# Minibinder design against a bacterial YHS domain-containing protein

The binder covers a surface of loops and short stretches of strand on its target, a bacterial YHS domain-containing protein. This surface mixes exposed backbone, hydrophobic side chains and charges of both signs. The 76-residue minibinder meets it with helix 3, the loop just before it, and helix 4.

Target sequence: MSKTTLTDGSPVTPDHREINPATGQQKGYVVLSAEERAKGFVRPVRRTYVHSKCGVATTMGQAIAETYARQPDFYSGTFCVGCRPHFPVGEDGEFVWDDGSKVGT

Starting binder sequence: SLVAELRREFSRRFPKLAPHFDEFLRLARRLRGYDQYREALEEVAEKHGINPGLISDEDVSEIFEAFREARRRLRQ

Structure prediction before any mutation:
Amino acid sequence: MSKTTLTDGSPVTPDHREINPATGQQKGYVVLSAEERAKGFVRPVRRTYVHSKCGVATTMGQAIAETYARQPDFYSGTFCVGCRPHFPVGEDGEFVWDDGSKVGT
Amino acid sequence: SLVAELRREFSRRFPKLAPHFDEFLRLARRLRGYDQYREALEEVAEKHGINPGLISDEDVSEIFEAFREARRRLRQ
């Protein structure tokens, strides 16, 4: 069984990465399945992050937040609601949690 | 070797891309996350005239995990 689904639990579709030009967000986001997330977390589940360069906070959905908590290196970037495109996460990324630690680490 | 293990898994998951494993391996040094692994696989496929629609989500997830595990072993 696949370890990944879309955020609603449905199978990943080929078009999930298509960008809605009105919002700048993907049509769908891949997450670890509910079963995989249930195996436990290596980080606190956190939903709100800040884009260091613009200062705007963005809130992610629960499934994405749990995916970061289960597997912090799963994503290469995330969306900034202020700037509207996606930017990198990780040690060299542009997003921080409320304690100043880097999203995706 | 870890590279031999990765080559076998890559070839099993992506038989039409198997001749291009060394090219993918070089890209993978700088890749992060499921999405960049999928994009790199599609790029290699398109460059070599292989239909990127043959690249399934399950196979991307599994090859991403294999590379992740290999990197973890190298840090130990």

At the start, binder R32, Y34, D35 and Q36 lie along target P72 to S76, while binder R38 and E42 face target R17. Helix 4 reaches target S2, T4 and V12 as well as Q71, D73 and F74. All structures here are modelled, and every outcome is a prediction from scoring them, not a measurement. Each step edits the working design, the best so far, and is compared with it.

Step 1. D35L leaves the modelled interface about level with the start. On helix 3, the aspartate hydrogen-bonds to target S76, whereas leucine rests against target V30, F74 and Y75. The pose shifts, and binder R32 loses its bonds to the backbone of target P72 and Y75. Gains and losses seem to cancel, and D35 stays.

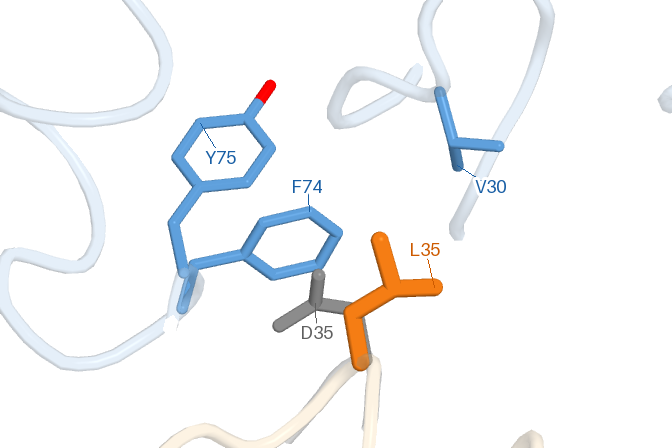
D35L with target V30, F74 and Y75; in close-ups the old side chain is gray, the new one orange and target residues blue. Here and below, any dashes link polar atoms that lie close in one sampled model; the text follows the consensus of the predictions, so the two can differ.

Step 2. E39W gives a predicted loss. The helix 3 glutamate only grazes target R17, and the tryptophan variant has no reliable placement. Losing a negative charge near that arginine, or adding bulk there, may be responsible.

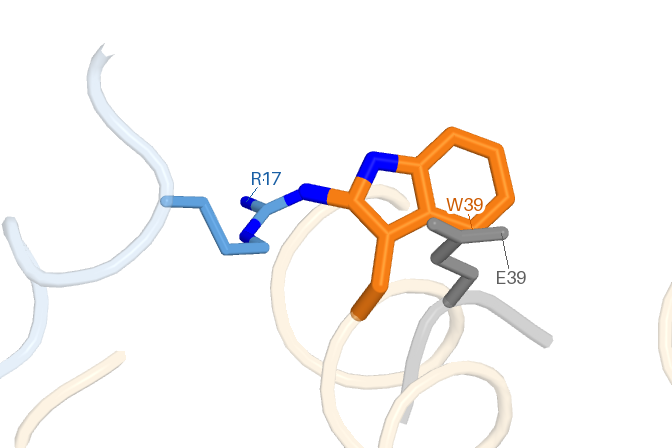
E39W with target R17.

Step 3. Y34F is inferior by the score. This helix 3 tyrosine lies against target V30 and F74 and shares a backbone hydrogen bond with F74. Phenylalanine lacks only the hydroxyl, yet the pose becomes uncertain. The hydroxyl appears to matter, though the contacts do not show why.

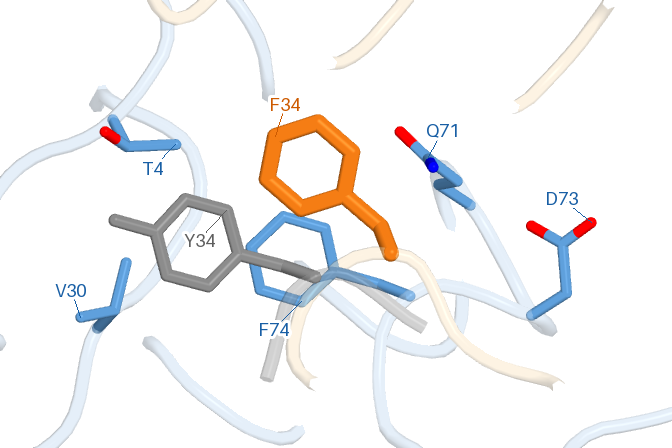
Y34F among target T4, V30, Q71, D73 and F74.

Step 4. With R68D the modelled interface improves, and the edit enters the working design. The helix 4 arginine forms a salt bridge with target D73; in a shifted pose, aspartate forms one with target K3. Binder D35 gains contacts with target F74 and Y75, while binder R32 gives up bonds to target P72 and Y75 and bonds to Q71. The benefit may come from this rearrangement as much as from the new charge pair.

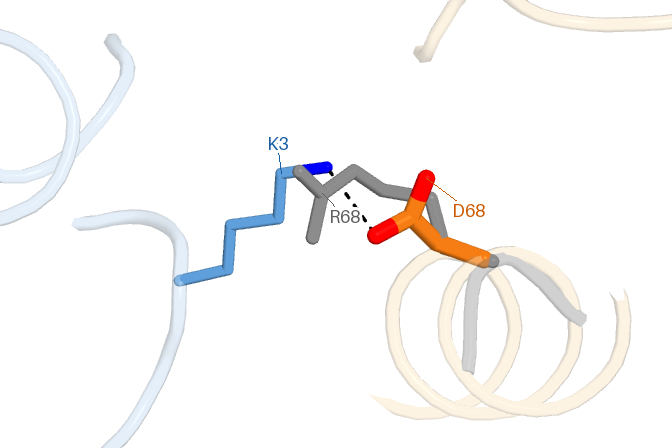
R68D with target K3, the old binder laid onto the new pose.

Step 5. Y34V is expected to reduce affinity greatly. The variant cannot be placed with confidence, perhaps because a short, branched valine cannot span target V30 and F74 as the ring does.

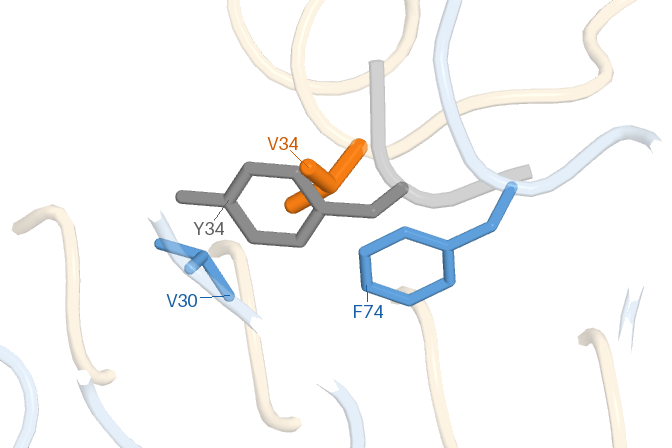
Y34V with target V30 and F74.

Step 6. D35H+R38S brings a large predicted loss. In the working design, binder D35 touches target Y75 and bonds to the backbone of F74 and S76, while binder R38 sits near the like charge of target R17. Removing that repulsion should in principle help, but the pair has no dependable pose, and this step cannot separate the edits.

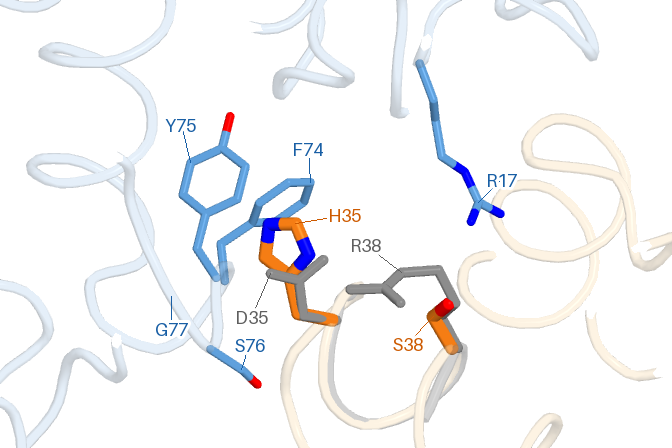
D35H+R38S laid onto the earlier pose, with target R17 and F74 to G77.

Step 7. With D35H alone, the modelled interface also deteriorates sharply. The pose is again unresolved, so histidine is enough to account for step 6. Since leucine is tolerated in step 1, on the starting design, histidine's shape or polarity may matter more than the lost charge.

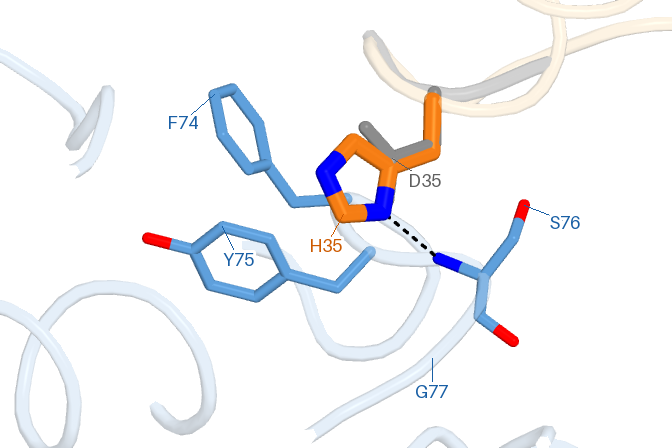
D35H beside target F74, Y75, S76 and G77.

Step 8. F64L is far inferior by the score. The helix 4 phenylalanine nestles against target K3, T4 and F74, and with leucine no convincing pose emerges. Hydrophobicity alone seems insufficient without the ring's reach and flat face.

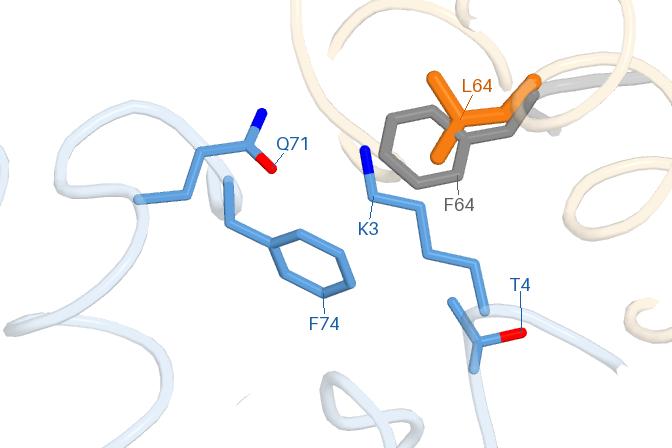
F64L laid onto the earlier pose, with target K3, T4, Q71 and F74.

Step 9. Y34V+R38Q produces a large predicted loss. The ring against target V30 and F74 goes, as does the positive charge near target R17, and placement is uncertain. Valine alone does similar harm in step 5, and glutamine does not rescue it.

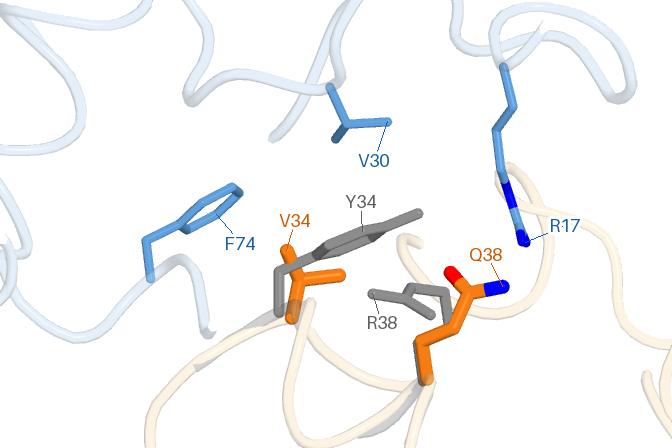
Y34V+R38Q laid onto the earlier pose, with target R17, V30 and F74.

Step 10. Y34K is expected to reduce affinity steeply. No reliable pose remains. Lysine has length, but probably makes a poor substitute for a rigid ring on the hydrophobic patch of target V30 and F74.

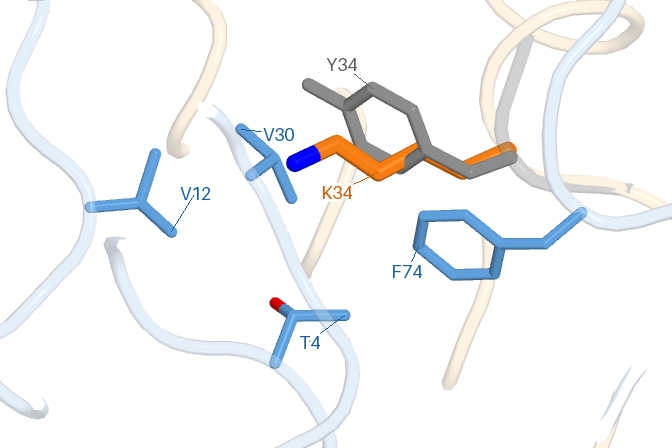
Y34K laid onto the earlier pose, with target T4, V12, V30 and F74.

Step 11. S61Y gives a predicted gain and is carried forward with R68D. On helix 4, serine only hydrogen-bonds to target T4. Tyrosine fits against target K3, T4, L32, Q71 and F74 and hydrogen-bonds to Q71, apparently filling space that serine leaves open. The pose shifts too: binder R32 regains its bonds to target P72 and Y75, while binder D35 loses the contacts gained in step 4.

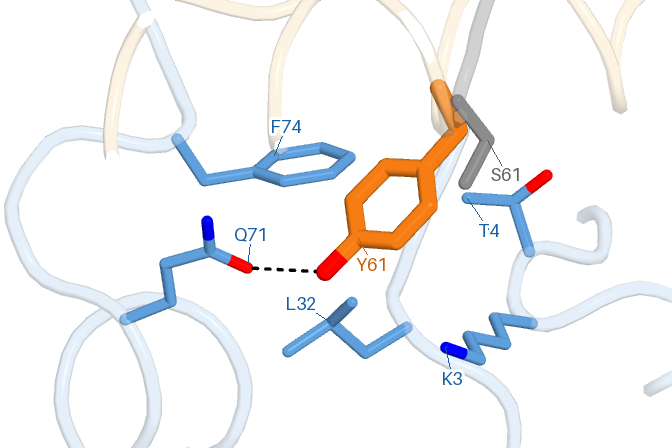
S61Y with target K3, T4, L32, Q71 and F74, the old binder laid onto the new pose.

Step 12. R38L+D57N is superior by the score, and both edits join the working design. Leucine keeps contact with target R17 without opposing its charge. Asparagine, on helix 4, stays against target V12 but lacks the aspartate's hydrogen bonds to target S2 and T4. Relief of repulsion is a plausible cause, though neither edit is tested alone.

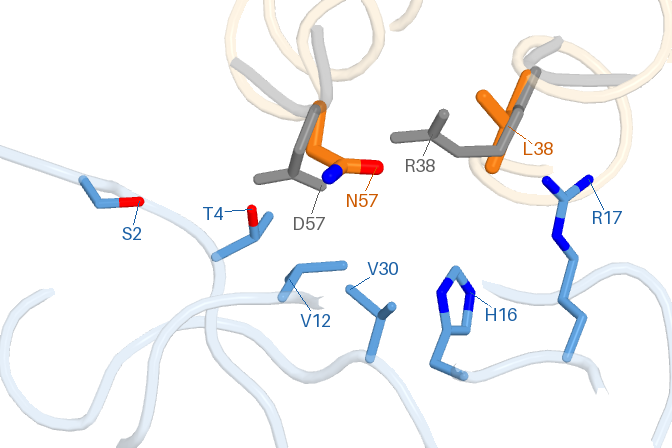
R38L+D57N with target S2, T4, V12, H16, R17 and V30.

Step 13. Under Y34K+N57D the modelled interface deteriorates greatly. The pair removes the ring from target V30 and F74 and restores aspartate near target V12, leaving the pose in doubt. Given step 10, lysine could explain the whole loss, so little is learned about binder position 57.

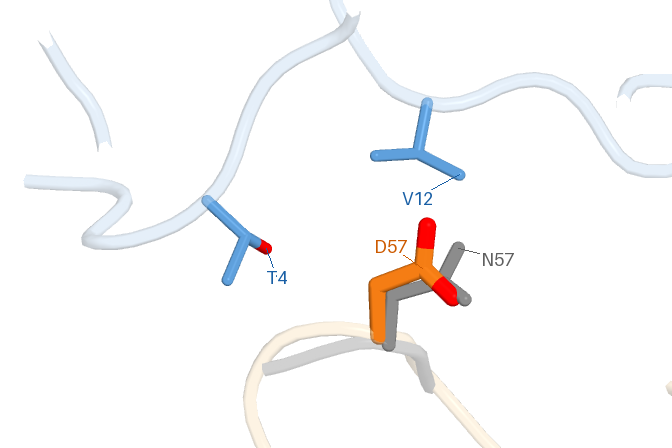
N57D with target T4 and V12, the variant laid onto the earlier pose.

Step 14. Y61N causes a large predicted loss. The variant has no settled placement. Asparagine can hydrogen-bond but is too small to cover target K3, T4, L32, Q71 and F74, which suggests that tyrosine's value lies largely in its ring.

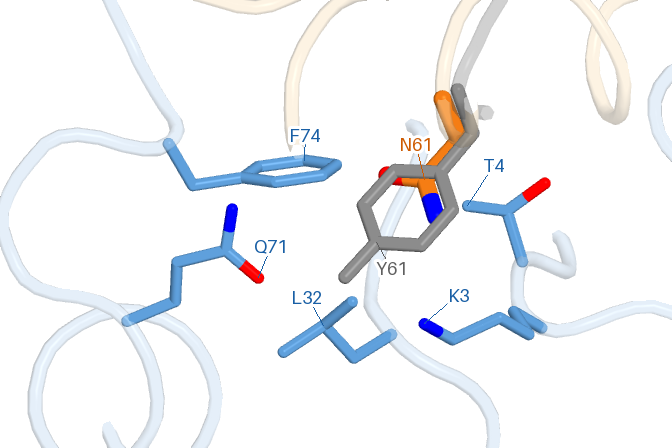
Y61N among target K3, T4, L32, Q71 and F74.

Step 15. E58K scores as far inferior. The helix 4 glutamate touches and hydrogen-bonds to target S2, whereas lysine holds no consistent contact. Lysine's side chain cannot accept a hydrogen bond, and nearby target K3 may repel it.

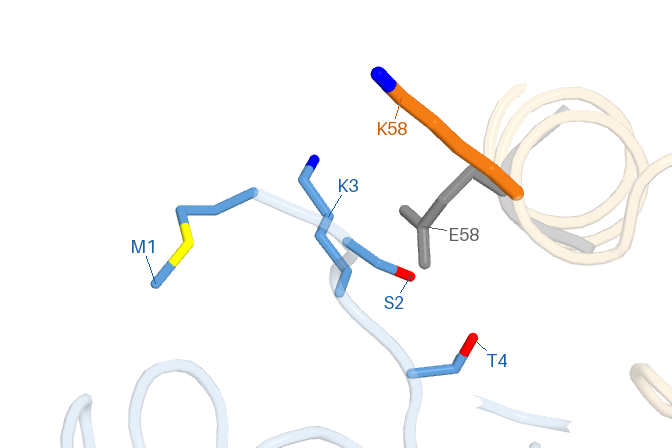
E58K with target M1, S2, K3 and T4.

Step 16. E65N is expected to enhance affinity and is kept. Both side chains hydrogen-bond from helix 4 to target Q71, and binder F64 loses its contact with that residue. A shorter, neutral partner may suit the site, but the contacts do not explain the gain.

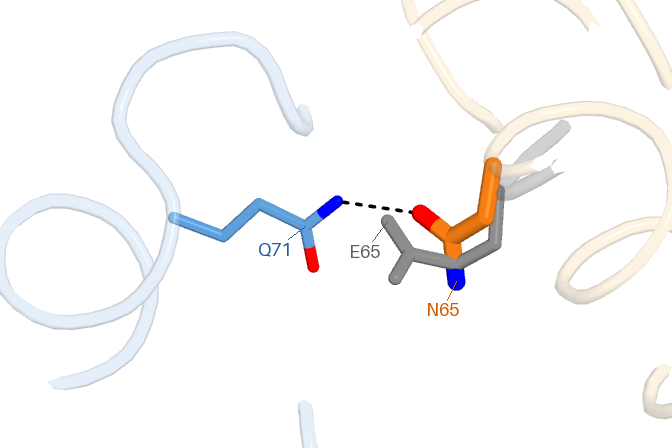
E65N with target Q71.

Step 17. R32I leads to a large predicted loss. From the binder's loop, arginine hydrogen-bonds to the backbone of target P72, Y75 and G104 and lies against D73, S76 and V89. Isoleucine retains only the S76 contact. Its short, nonpolar side chain cannot donate hydrogen bonds, which likely costs the loop its anchor.

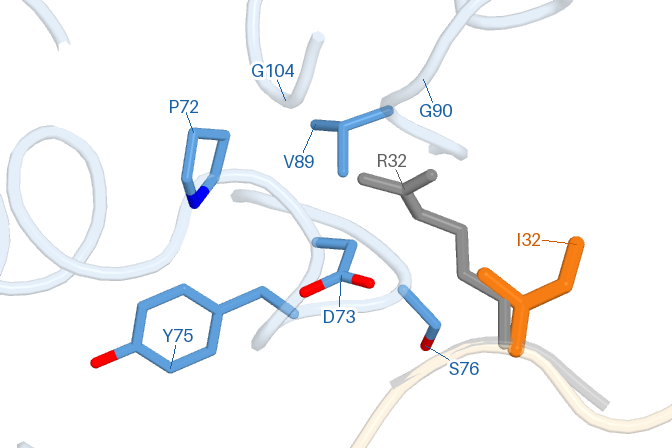
R32I with target P72, D73, Y75, S76, V89 and G104.

Step 18. With G33Y the modelled interface deteriorates severely. The loop glycine only brushes target D73 to S76, while tyrosine presses against D73, Y75 and S76, and binder Y34 and D35 also gain contacts. However, binder R32 loses its hold on target P72, D73 and Y75. Similar losses are tolerated in steps 1 and 4, so the loop may also need glycine's small size or flexibility.

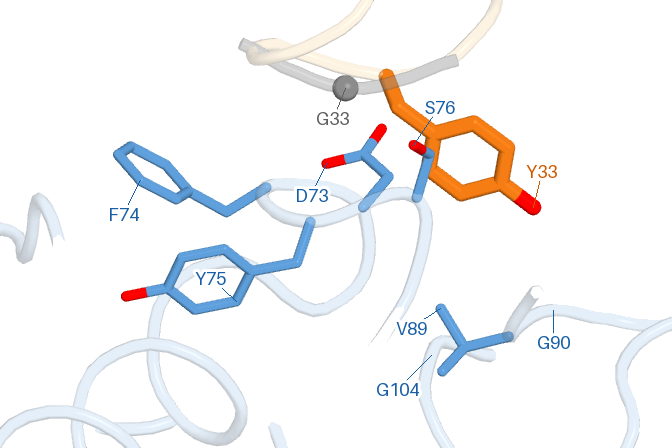
G33Y with target D73 to S76, V89, G90 and G104.

Step 19. N57G is inferior by the score. Asparagine rests on target V12, whereas glycine only skims target T4. The lost contact and glycine's tendency to loosen helices may both contribute.

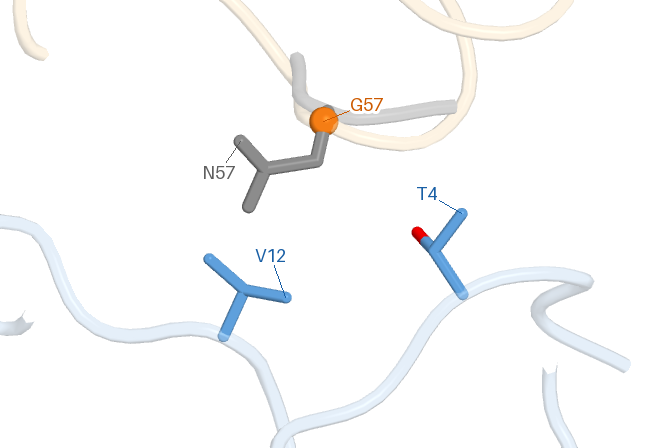
N57G with target T4 and V12.

The best design is the one from step 16, carrying R38L+D57N+S61Y+E65N+R68D. It is far superior to the start by the score, and its interface is predicted with confidence.

Final binder sequence: SLVAELRREFSRRFPKLAPHFDEFLRLARRLRGYDQYLEALEEVAEKHGINPGLISNEDVYEIFNAFDEARRRLRQ

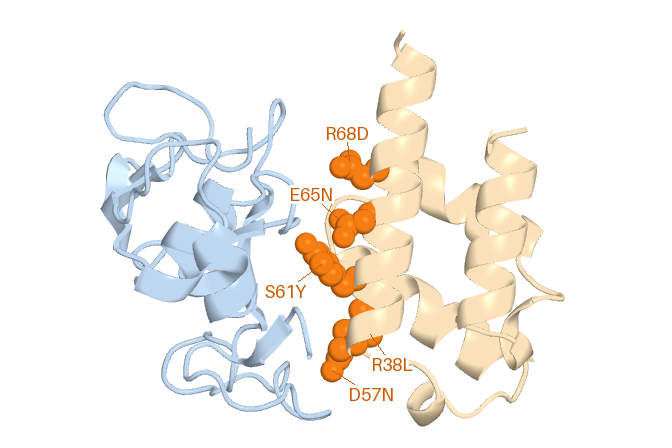
The final complex, with the target pale blue, the binder pale orange and side chains that differ from the start as orange spheres.

The predictions favor a binder that surrounds target F74 with aromatic rings: Y34, which also covers target V30; Y61, which reaches target K3, T4, L32 and Q71; and F64. In the binder's loop, they favor arginine at 32 to bond to exposed target backbone, followed by glycine.

Around this core, the favored binder has glutamate at 58 facing target S2 to T4, and asparagine at 65 facing target Q71. Leucine at 38, against target R17, and asparagine at 57, against target V12, are supported only as a pair. Aspartate is preferred to arginine at 68, although its salt bridge does not last: in the final model, binder E62 pairs with target K3, and binder D68 lies near the like charge of target D73.

The predictions argue against replacing any of these rings with a nonaromatic side chain, or even removing the hydroxyl of binder Y34. They also disfavor isoleucine at binder position 32, tyrosine at 33, histidine at 35, tryptophan at 39, glycine at 57 and lysine at 58.